# Substitutions in a minibinder against acylphosphatase

The target is acylphosphatase from Pseudomonadota.

Target sequence: MTGETSIRVLIEGRVQGVWFRGWTVEQATSRKLSGWVRNLVDGRVEALFHGPSHLVRDMVEACHKGPPAALVTRVETEASSEHPSPGFHQRPTA

Starting binder sequence: MSKEILKRKIKEIAKEYGVDEKALEAAIFEGIETGNFNKPNKKLKKLGYKAAEAGDRAQTVAELLLQ

A model of the two together, with the target as the first chain:
């Protein structure tokens, strides 16, 4: 809990069918962040990142680019009180 | 839900992305059967970005058909 934050992220653009979820798992895992990522039925990608605040910010910044085929047009962030289990994984499309 | 509908969608996706239909189908059904797409997605990624992208799209189709 000390020095850590949780940020919920909504990612808009051409972001589904471009390996965004897999890319997010790799990138968050490499930063040792906890949380999850999923597709939304409305076409957005949603994620929760939890960890040291500077690494969460770095991860959110990376989401503005995404994987090579992605065309990210908007990244919305919101502070979250969620404390996810250790590790970073995909959740089912919602 | 019919496996036939999912197989048809997988075939269409494989053609659209220019990837091996058998590899894509095997990965998606492995994910469904095990409830975990991590391992089959890694297998697709080893084939290249196009296969990983196709897998991402096909996974979403499978998830929606199972709802």
């Amino acid at each position: 809990m000390t020095g850590e934050t949780s940020i919920r992220v909504l990612i808009e653009g051409r972001v589904q069918g471009v390996w965004f979820r897999g890319w997010t798992v790799e990138q968050a895992t490499s930063r040792k962040l906890s949380g999850w990522v999923r597709n939304l039925v409305d076409g957005r990608v949603e994620a929760l990142f939890h960890g040291p605040s500077h690494l969460v910010r770095d991860m959110v910044e990376a989401c503005h680019k995404g994987p090579p085929a992605a065309l990210v047009t908007r990244v919305e962030t919101e502070a979250s009180s969620e404390h996810p289990s250790p590790g970073f994984h995909q959740r089912p499309t919602a | 839900m019919s496996k036939e509908i999912l197989k048809r969608k997988i075939k269409e996706i494989a053609k659209e992305y220019g990837v091996d239909e058998k590899a894509l189908e095997a990965a998606i059904f492995e994910g469904i059967e095990t409830g975990n797409f991590n391992k089959p997605n890694k297998k697709l990624k080893k084939l290249g970005y196009k296969a990983a992208e196709a897998g991402d799209r096909a996974q979403t189709v499978a998830e929606l058909l199972l709802q």

Every structure and outcome here is a computed prediction, not a measurement.

## Helix 4 and the target's loops

Trial 1. If E53I is engineered into the starting binder, the target is predicted to find it an essentially unchanged partner. Binder Glu53, on helix 4, rests against target Val18, and isoleucine does the same, suggesting that this contact does not need a charge. Elsewhere, binder Asn38 gains a hydrogen bond to the target's Phe88 backbone and binder Arg57 meets target Gly17, while binder Thr60 loses its hydrogen bond to target Asn39. The substitution is not kept.

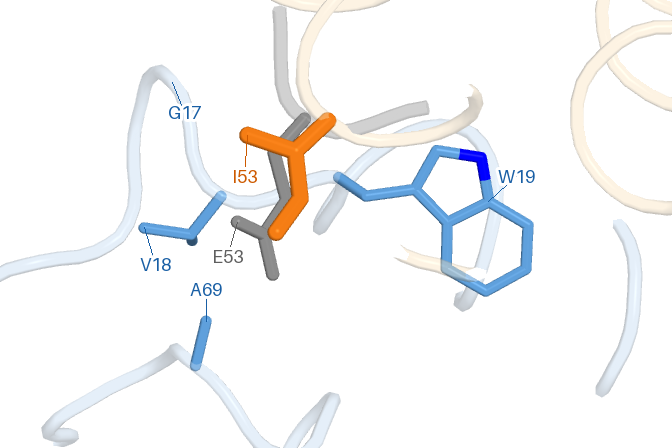
E53I beside target Gly17, Val18, Trp19 and Ala69, with the old side chain in gray, the new one in orange and target residues in blue. In every panel, a dashed line is a polar contact in that particular model; the text follows the consensus of the predictions, so the two can differ.

Trial 2. Upon Y49I, E53Y and L64F, the complex is predicted to form far less readily. In the starting binder, Tyr49 lies against target Trp19 and Pro68, Glu53 meets target Val18, and Leu64 only grazes target Val41 and Thr93. The variant cannot be placed reliably on the target. Reshaping three side chains of helix 4 may spoil its fit, but none can be singled out.

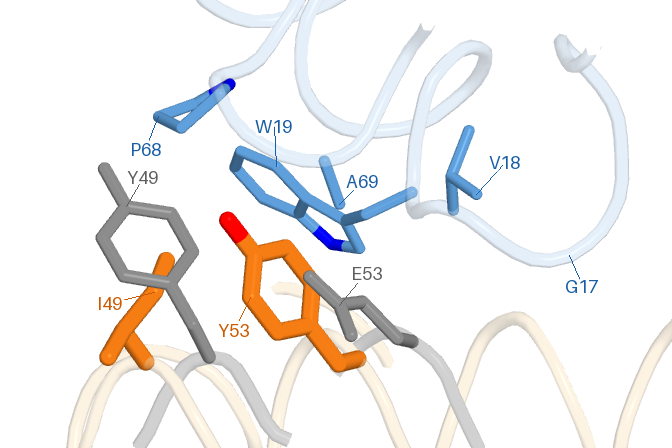
E53Y and Y49I near target Val18, Trp19 and Pro68.

Trial 3. The binder bearing Y17Q, T60M and E63K is expected to stick to the target far worse than the best design so far. Binder Tyr17, on helix 1, originally hydrogen-bonds to the target's Gly17 backbone, and binder Thr60 to target Arg21 and Asn39. Binder Glu63 forms a salt bridge with that arginine and also holds target Thr93. No dependable bound arrangement emerges. Repulsion between the new lysine and the arginine is plausible, though the other substitutions also alter hydrogen-bonding groups.

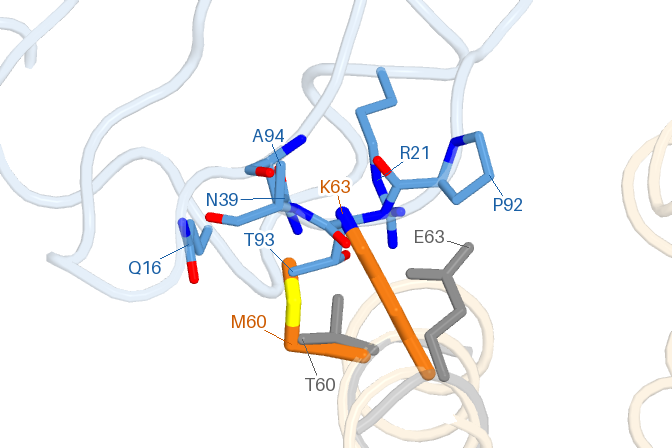
T60M and E63K, overlaid on the earlier design's pose, near target Arg21, Asn39 and Thr93.

Trial 4. Predicted binding affinity following E63G turns out far lower. Glycine gives up the salt bridge to target Arg21 and the hydrogen bonds to target Thr93, which it now only brushes. A new hydrogen bond from binder Asn38 to the target's Phe88 backbone does not compensate. As a lone substitution, this points to binder Glu63 as an anchor.

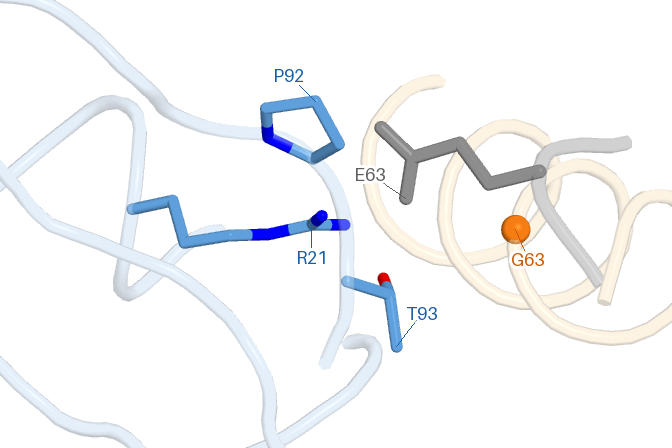
E63G beside target Arg21, Pro92 and Thr93.

## Around target Trp19 and Arg21

Trial 5. Carrying A52M, D56I and E63Q, the binder forms a modelled interaction far weaker than that of the best design so far. Before the change, binder Ala52 sits against target Trp19. Binder Asp56 hydrogen-bonds to the backbone of target Gly17, Val18 and Trp19 and, like binder Glu63, pairs with target Arg21. A carboxylate suits such a site, where a loop can offer backbone NH groups beside a positive charge. The variant has no convincing placement, perhaps because both acids are gone, although the larger residue at position 52 may contribute.

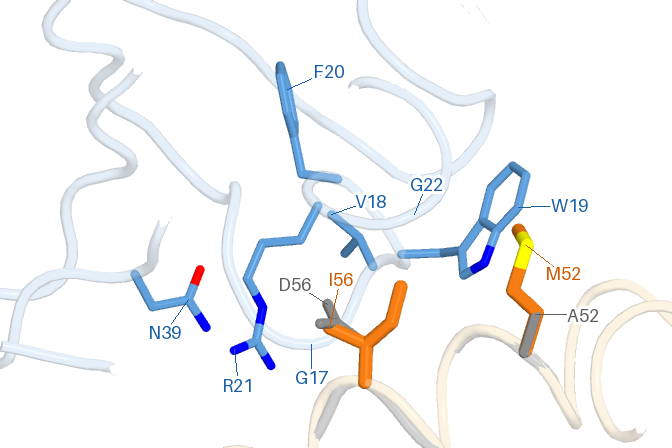
D56I and A52M, overlaid on the earlier design's pose, with the target stretch from Gly17 to Gly22.

Trial 6. With A52Y engineered into the binder, the target is predicted to find it a far looser partner. Alanine presents only a methyl group to target Trp19, and the tyrosine variant has no trustworthy bound structure. The likely inference is that helix 4 lies too close to the target here to admit a ring.

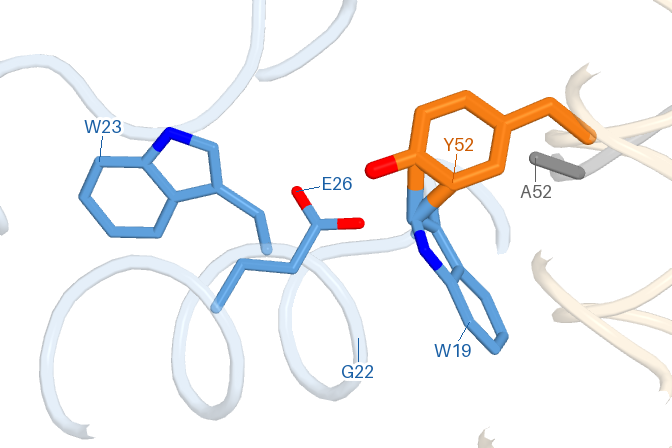
A52Y among target Trp19, Gly22, Trp23 and Glu26.

Trial 7. Upon Y49M, D56M and Q59W, the complex is expected to form far less readily. Binder Gln59 originally leans on target Arg21 and hydrogen-bonds to target Gln90. It is replaced together with the binder's Tyr49 ring and Asp56 carboxylate, and the new contacts are too uncertain to read. Methionine cannot reproduce the aspartate's polar network, which is one possible cause among several. The starting binder remains the best design so far.

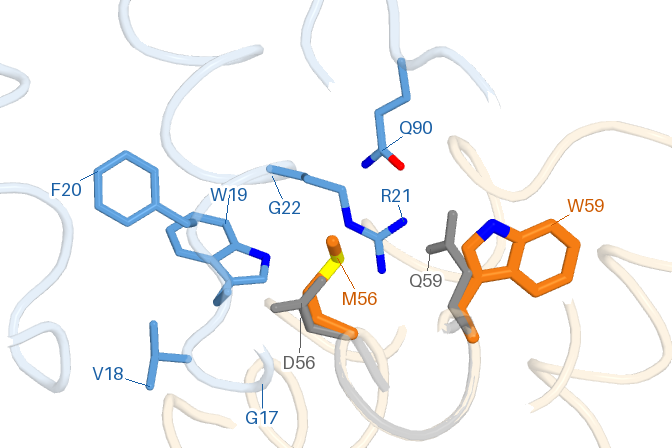
D56M and Q59W, overlaid on the earlier design's pose, near target Gly17, Trp19, Arg21 and Gln90.

## Helix 3 and target Gln90 and Glu26

Trial 8. The binder bearing N38Q is predicted to stick to the target better than the best design so far. Binder Asn38, on helix 3, has no consistent partner in the starting design. Glutamine lies against target His89 and hydrogen-bonds to the backbone of target Gln90. Its extra methylene apparently gives the same amide chemistry the reach it needs. N38Q is carried forward.

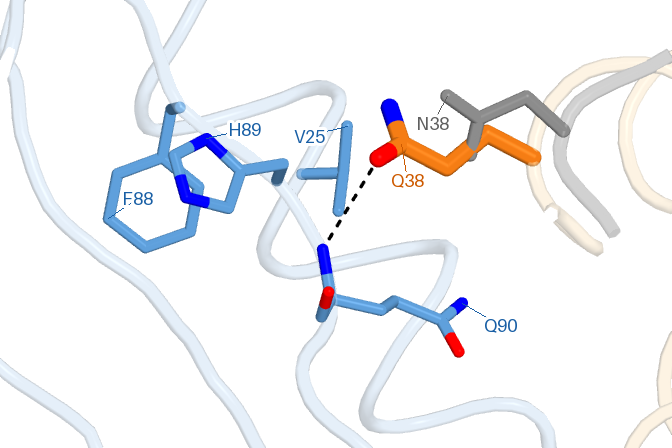
N38Q with target Val25, Phe88, His89 and Gln90.

Trial 9. Computed affinity following K45R comes out lower than that of the N38Q design. Binder Lys45 lies along target Trp19 and makes a salt bridge with target Glu26. Arginine keeps the tryptophan contact but loses the bridge in this variant, which may account for the decline. Keeping a charge does not guarantee keeping its pairing, and the substitution is set aside.

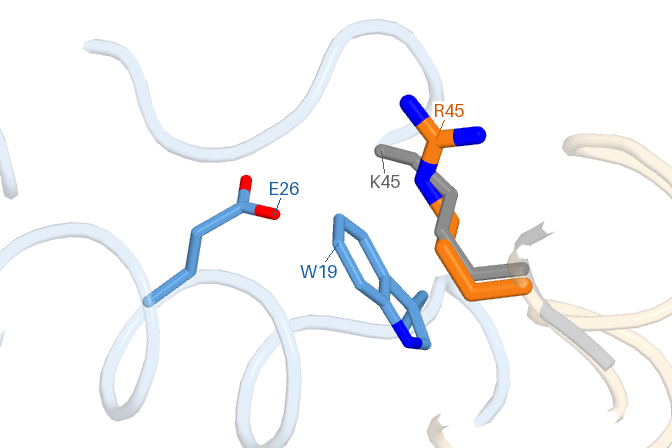
K45R beside target Trp19 and Glu26.

## The target-facing side of helix 4

Trial 10. Carrying T60D, the binder forms a predicted interaction weaker than that of the best design so far. Aspartate turns threonine's hydrogen bond with target Arg21 into a salt bridge and still bonds to target Asn39, while binder Gln38 gains contact with target Val25. However, binder Gln59 loses its packing against target Arg21, and target Thr93 loses both packing from binder Glu63 and a backbone hydrogen bond with binder Gln67. A third acid around one arginine seems to disturb its neighbours more than it helps.

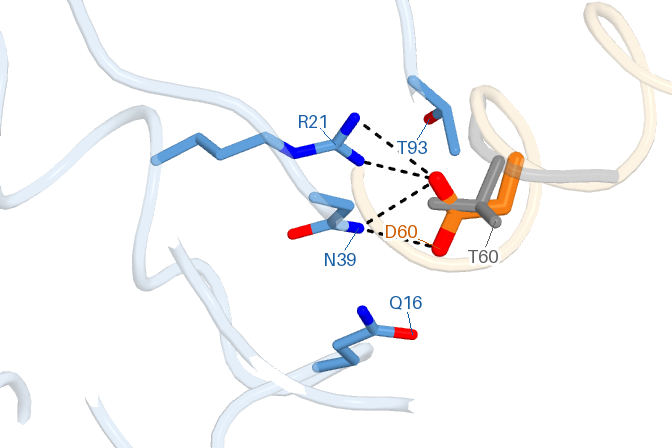
T60D among target Gln16, Arg21, Asn39 and Thr93.

Trial 11. If Y49F is built into the binder, the target is expected to find it a looser partner. Phenylalanine lacks only tyrosine's hydroxyl, keeps the contacts with target Trp19 and Pro68, and adds one with target Pro67. These contacts do not explain the decline.

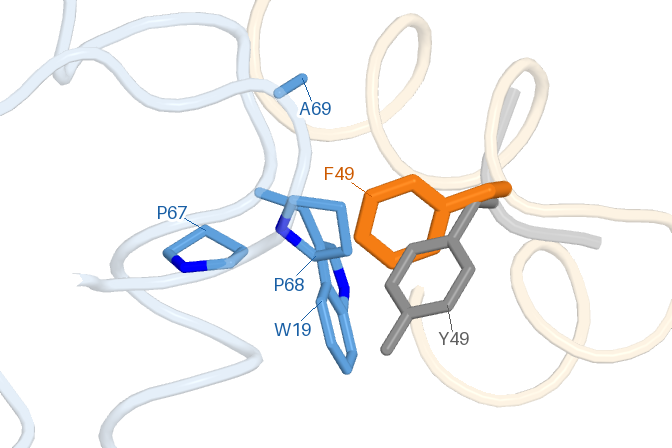
Y49F beside target Trp19, Pro67, Pro68 and Ala69.

Trial 12. Upon D56Y, the modelled complex forms far less readily. This substitution isolates binder Asp56, which grips the target backbone from Gly17 to Trp19 and pairs with target Arg21. With tyrosine, the binder finds no reliable seat. A large neutral ring presumably supplies neither the fit nor the charge of the small carboxylate.

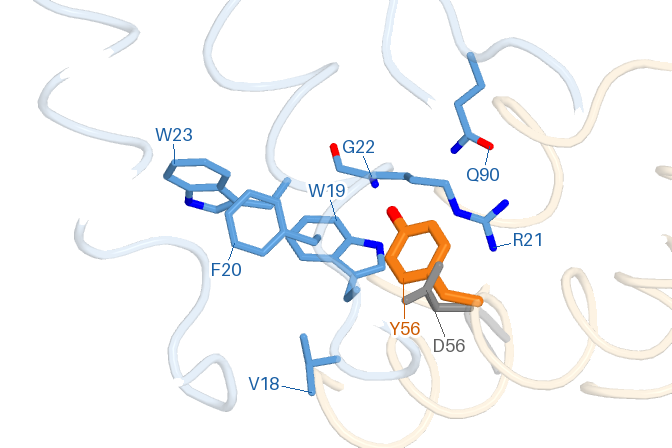
D56Y, overlaid on the earlier design's pose, near target Val18, Trp19, Arg21 and Gln90.

Trial 13. The binder bearing D56K is predicted to hold the target far worse than the best design so far. Again its placement is uncertain. Lysine puts a positive hydrogen-bond donor where aspartate offers a negative acceptor to the target's loop and Arg21. Together with D56Y, this suggests that the site calls for a compact anion.

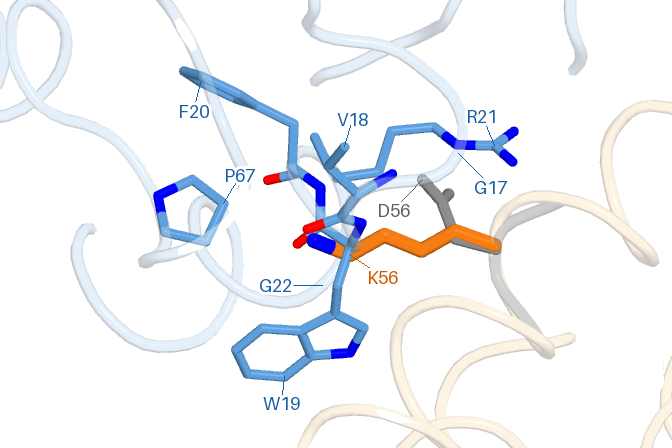
D56K, overlaid on the earlier design's pose, near target Gly17, Val18, Trp19 and Arg21.

Trial 14. Predicted affinity following E63D turns out far lower. Aspartate retains the salt bridge to target Arg21 and still packs against and hydrogen-bonds to target Thr93, but binder Tyr17 loses its bond to the target's Gly17 backbone. The shorter acid may shift the binder to reach its partners, though the contacts hardly explain so large a drop. With E63G, this suggests that both length and charge matter here.

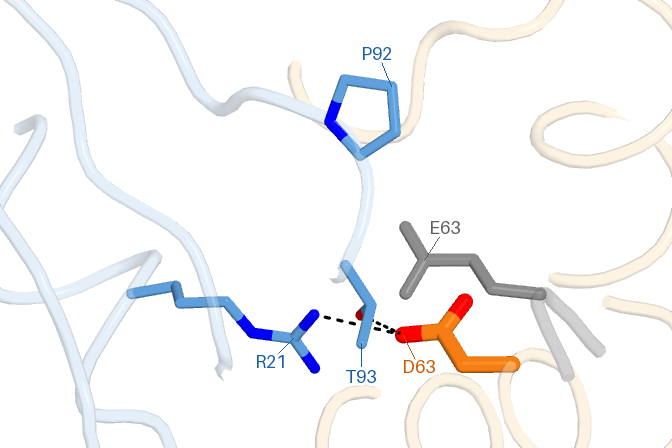
E63D beside target Arg21, Pro92 and Thr93.

Trial 15. Carrying Y17K, A52G and E63D, the binder makes a computed interaction far weaker than that of the best design so far. It gives up the tyrosine that bonds to target Gly17 and the methyl that meets target Trp19, and no credible complex emerges. E63D is already very costly alone, so the share of the other two is unknown.

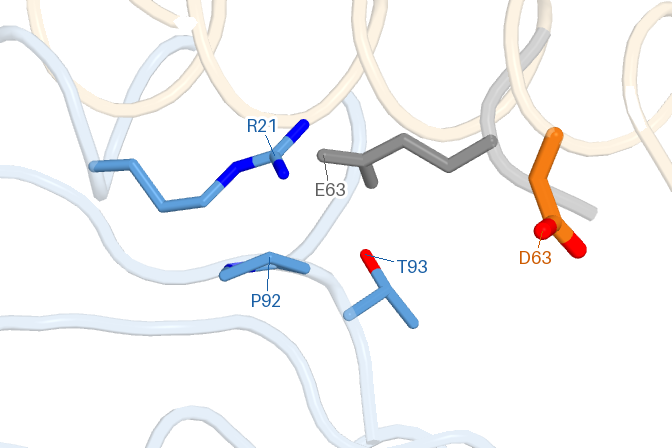
E63D in the triple variant, overlaid on the earlier design's pose, with target Arg21, Pro92 and Thr93.

Trial 16. Upon N41D, D56G and Q59E, the complex is predicted to assemble far less readily. Beforehand, binder Asn41 only skims target Gln90, while binder Gln59 hydrogen-bonds to it. The variant's contacts cannot be assigned with confidence. Glycine removes the carboxylate of binder Asp56 and may loosen helix 4, and two new acids elsewhere evidently do not rescue the design. The binder with N38Q alone is still the best design so far.

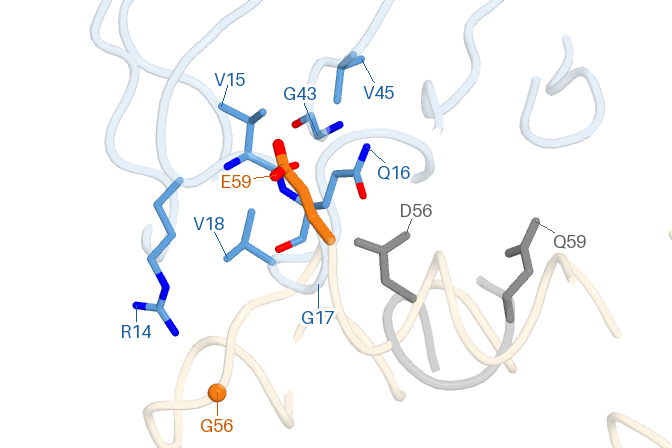
D56G and Q59E, overlaid on the earlier design's pose, with the target stretch from Arg14 to Val18.

## Helix 3 and the surroundings of target Trp19

Trial 17. If P40A, K45R and Y49E are engineered into the binder, the target is predicted to find it a tighter partner. Binder position 40 makes no lasting contact as either proline or alanine. Binder Arg45 lies against target Trp19 and, unlike in trial 9, preserves the salt bridge to target Glu26. Binder Glu49 gives up tyrosine's packing and scarcely reaches target Pro68.

These contacts offer no clear reason for the gain. Replacing proline might let helix 3 settle differently, but no substitution can be credited alone. K45R is unfavourable by itself, so either its effect depends on context or the others outweigh it. All three are carried forward.

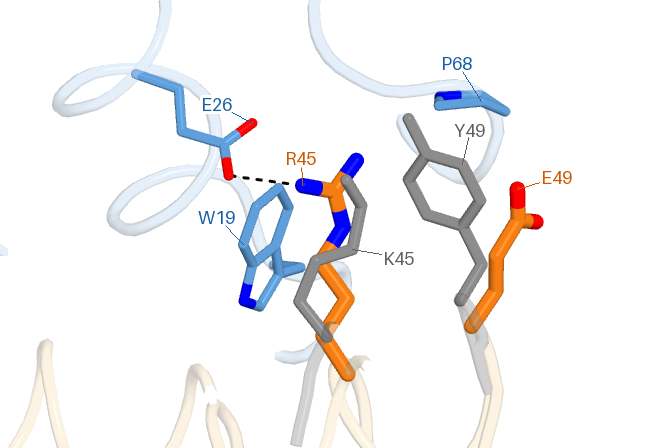
K45R and Y49E near target Trp19, Glu26 and Pro68.

Trial 18. The binder bearing N41I is expected to stick to the target better than the best design so far. Binder Asn41 has no stable contact in that design, whereas isoleucine settles against target Trp19, and binder Gln38 gains contact with target Gly22. Exchanging an unengaged amide for a branched hydrocarbon probably covers more of the tryptophan's nonpolar ring. N41I is kept.

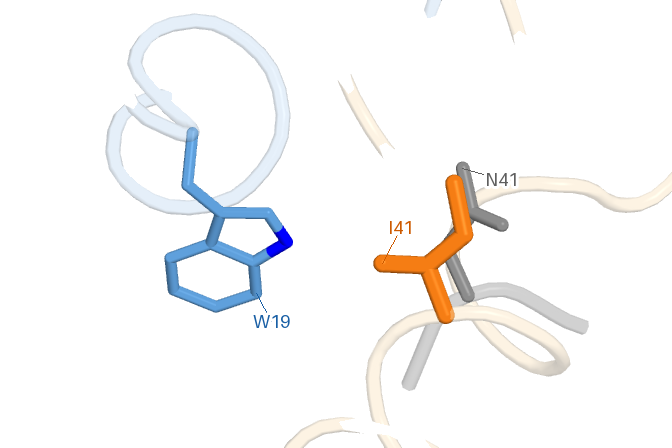
N41I beside target Trp19.

## The whole interface

The best design overall carries N38Q, P40A, N41I, K45R and Y49E. It is predicted to bind far better than the starting binder, and its interface is modelled with confidence.

Final binder sequence: MSKEILKRKIKEIAKEYGVDEKALEAAIFEGIETGNFQKAIKKLRKLGEKAAEAGDRAQTVAELLLQ

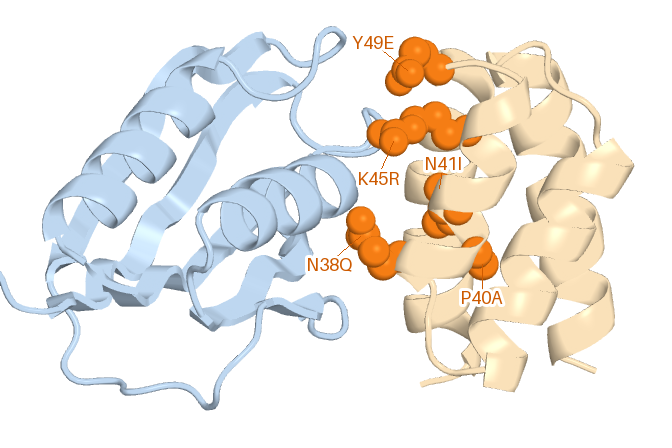
The final complex, with the target in pale blue, the binder in pale orange and the side chains that differ from the start as orange spheres.

The predictions favour two precisely placed acids on binder helix 4, both paired with target Arg21. Binder Asp56 also holds the target backbone from Gly17 to Trp19, and binder Glu63 reaches target Thr93. Between them, the binder keeps neutral polar residues: Gln59 for target Gln90, and Thr60 for target Arg21 and Asn39. Binder Tyr17 adds a hydrogen bond to target Gly17, although it is never changed alone.

Around target Trp19, the favoured binder has a small Ala52, a hydrophobic Ile41 and a long positive side chain at position 45 that also pairs with target Glu26. At binder position 38, glutamine is preferred to asparagine, and in the final complex it reaches target Gly22, Val25 and Gln90. Binder position 53 accepts either glutamate or isoleucine. Position 49 offers no simple rule, since phenylalanine alone lowers predicted affinity while glutamate is part of a favourable combination.

The predictions argue against replacing binder Asp56, shortening or removing the Glu63 side chain, putting a bulky ring at position 52, or adding another acid at position 60.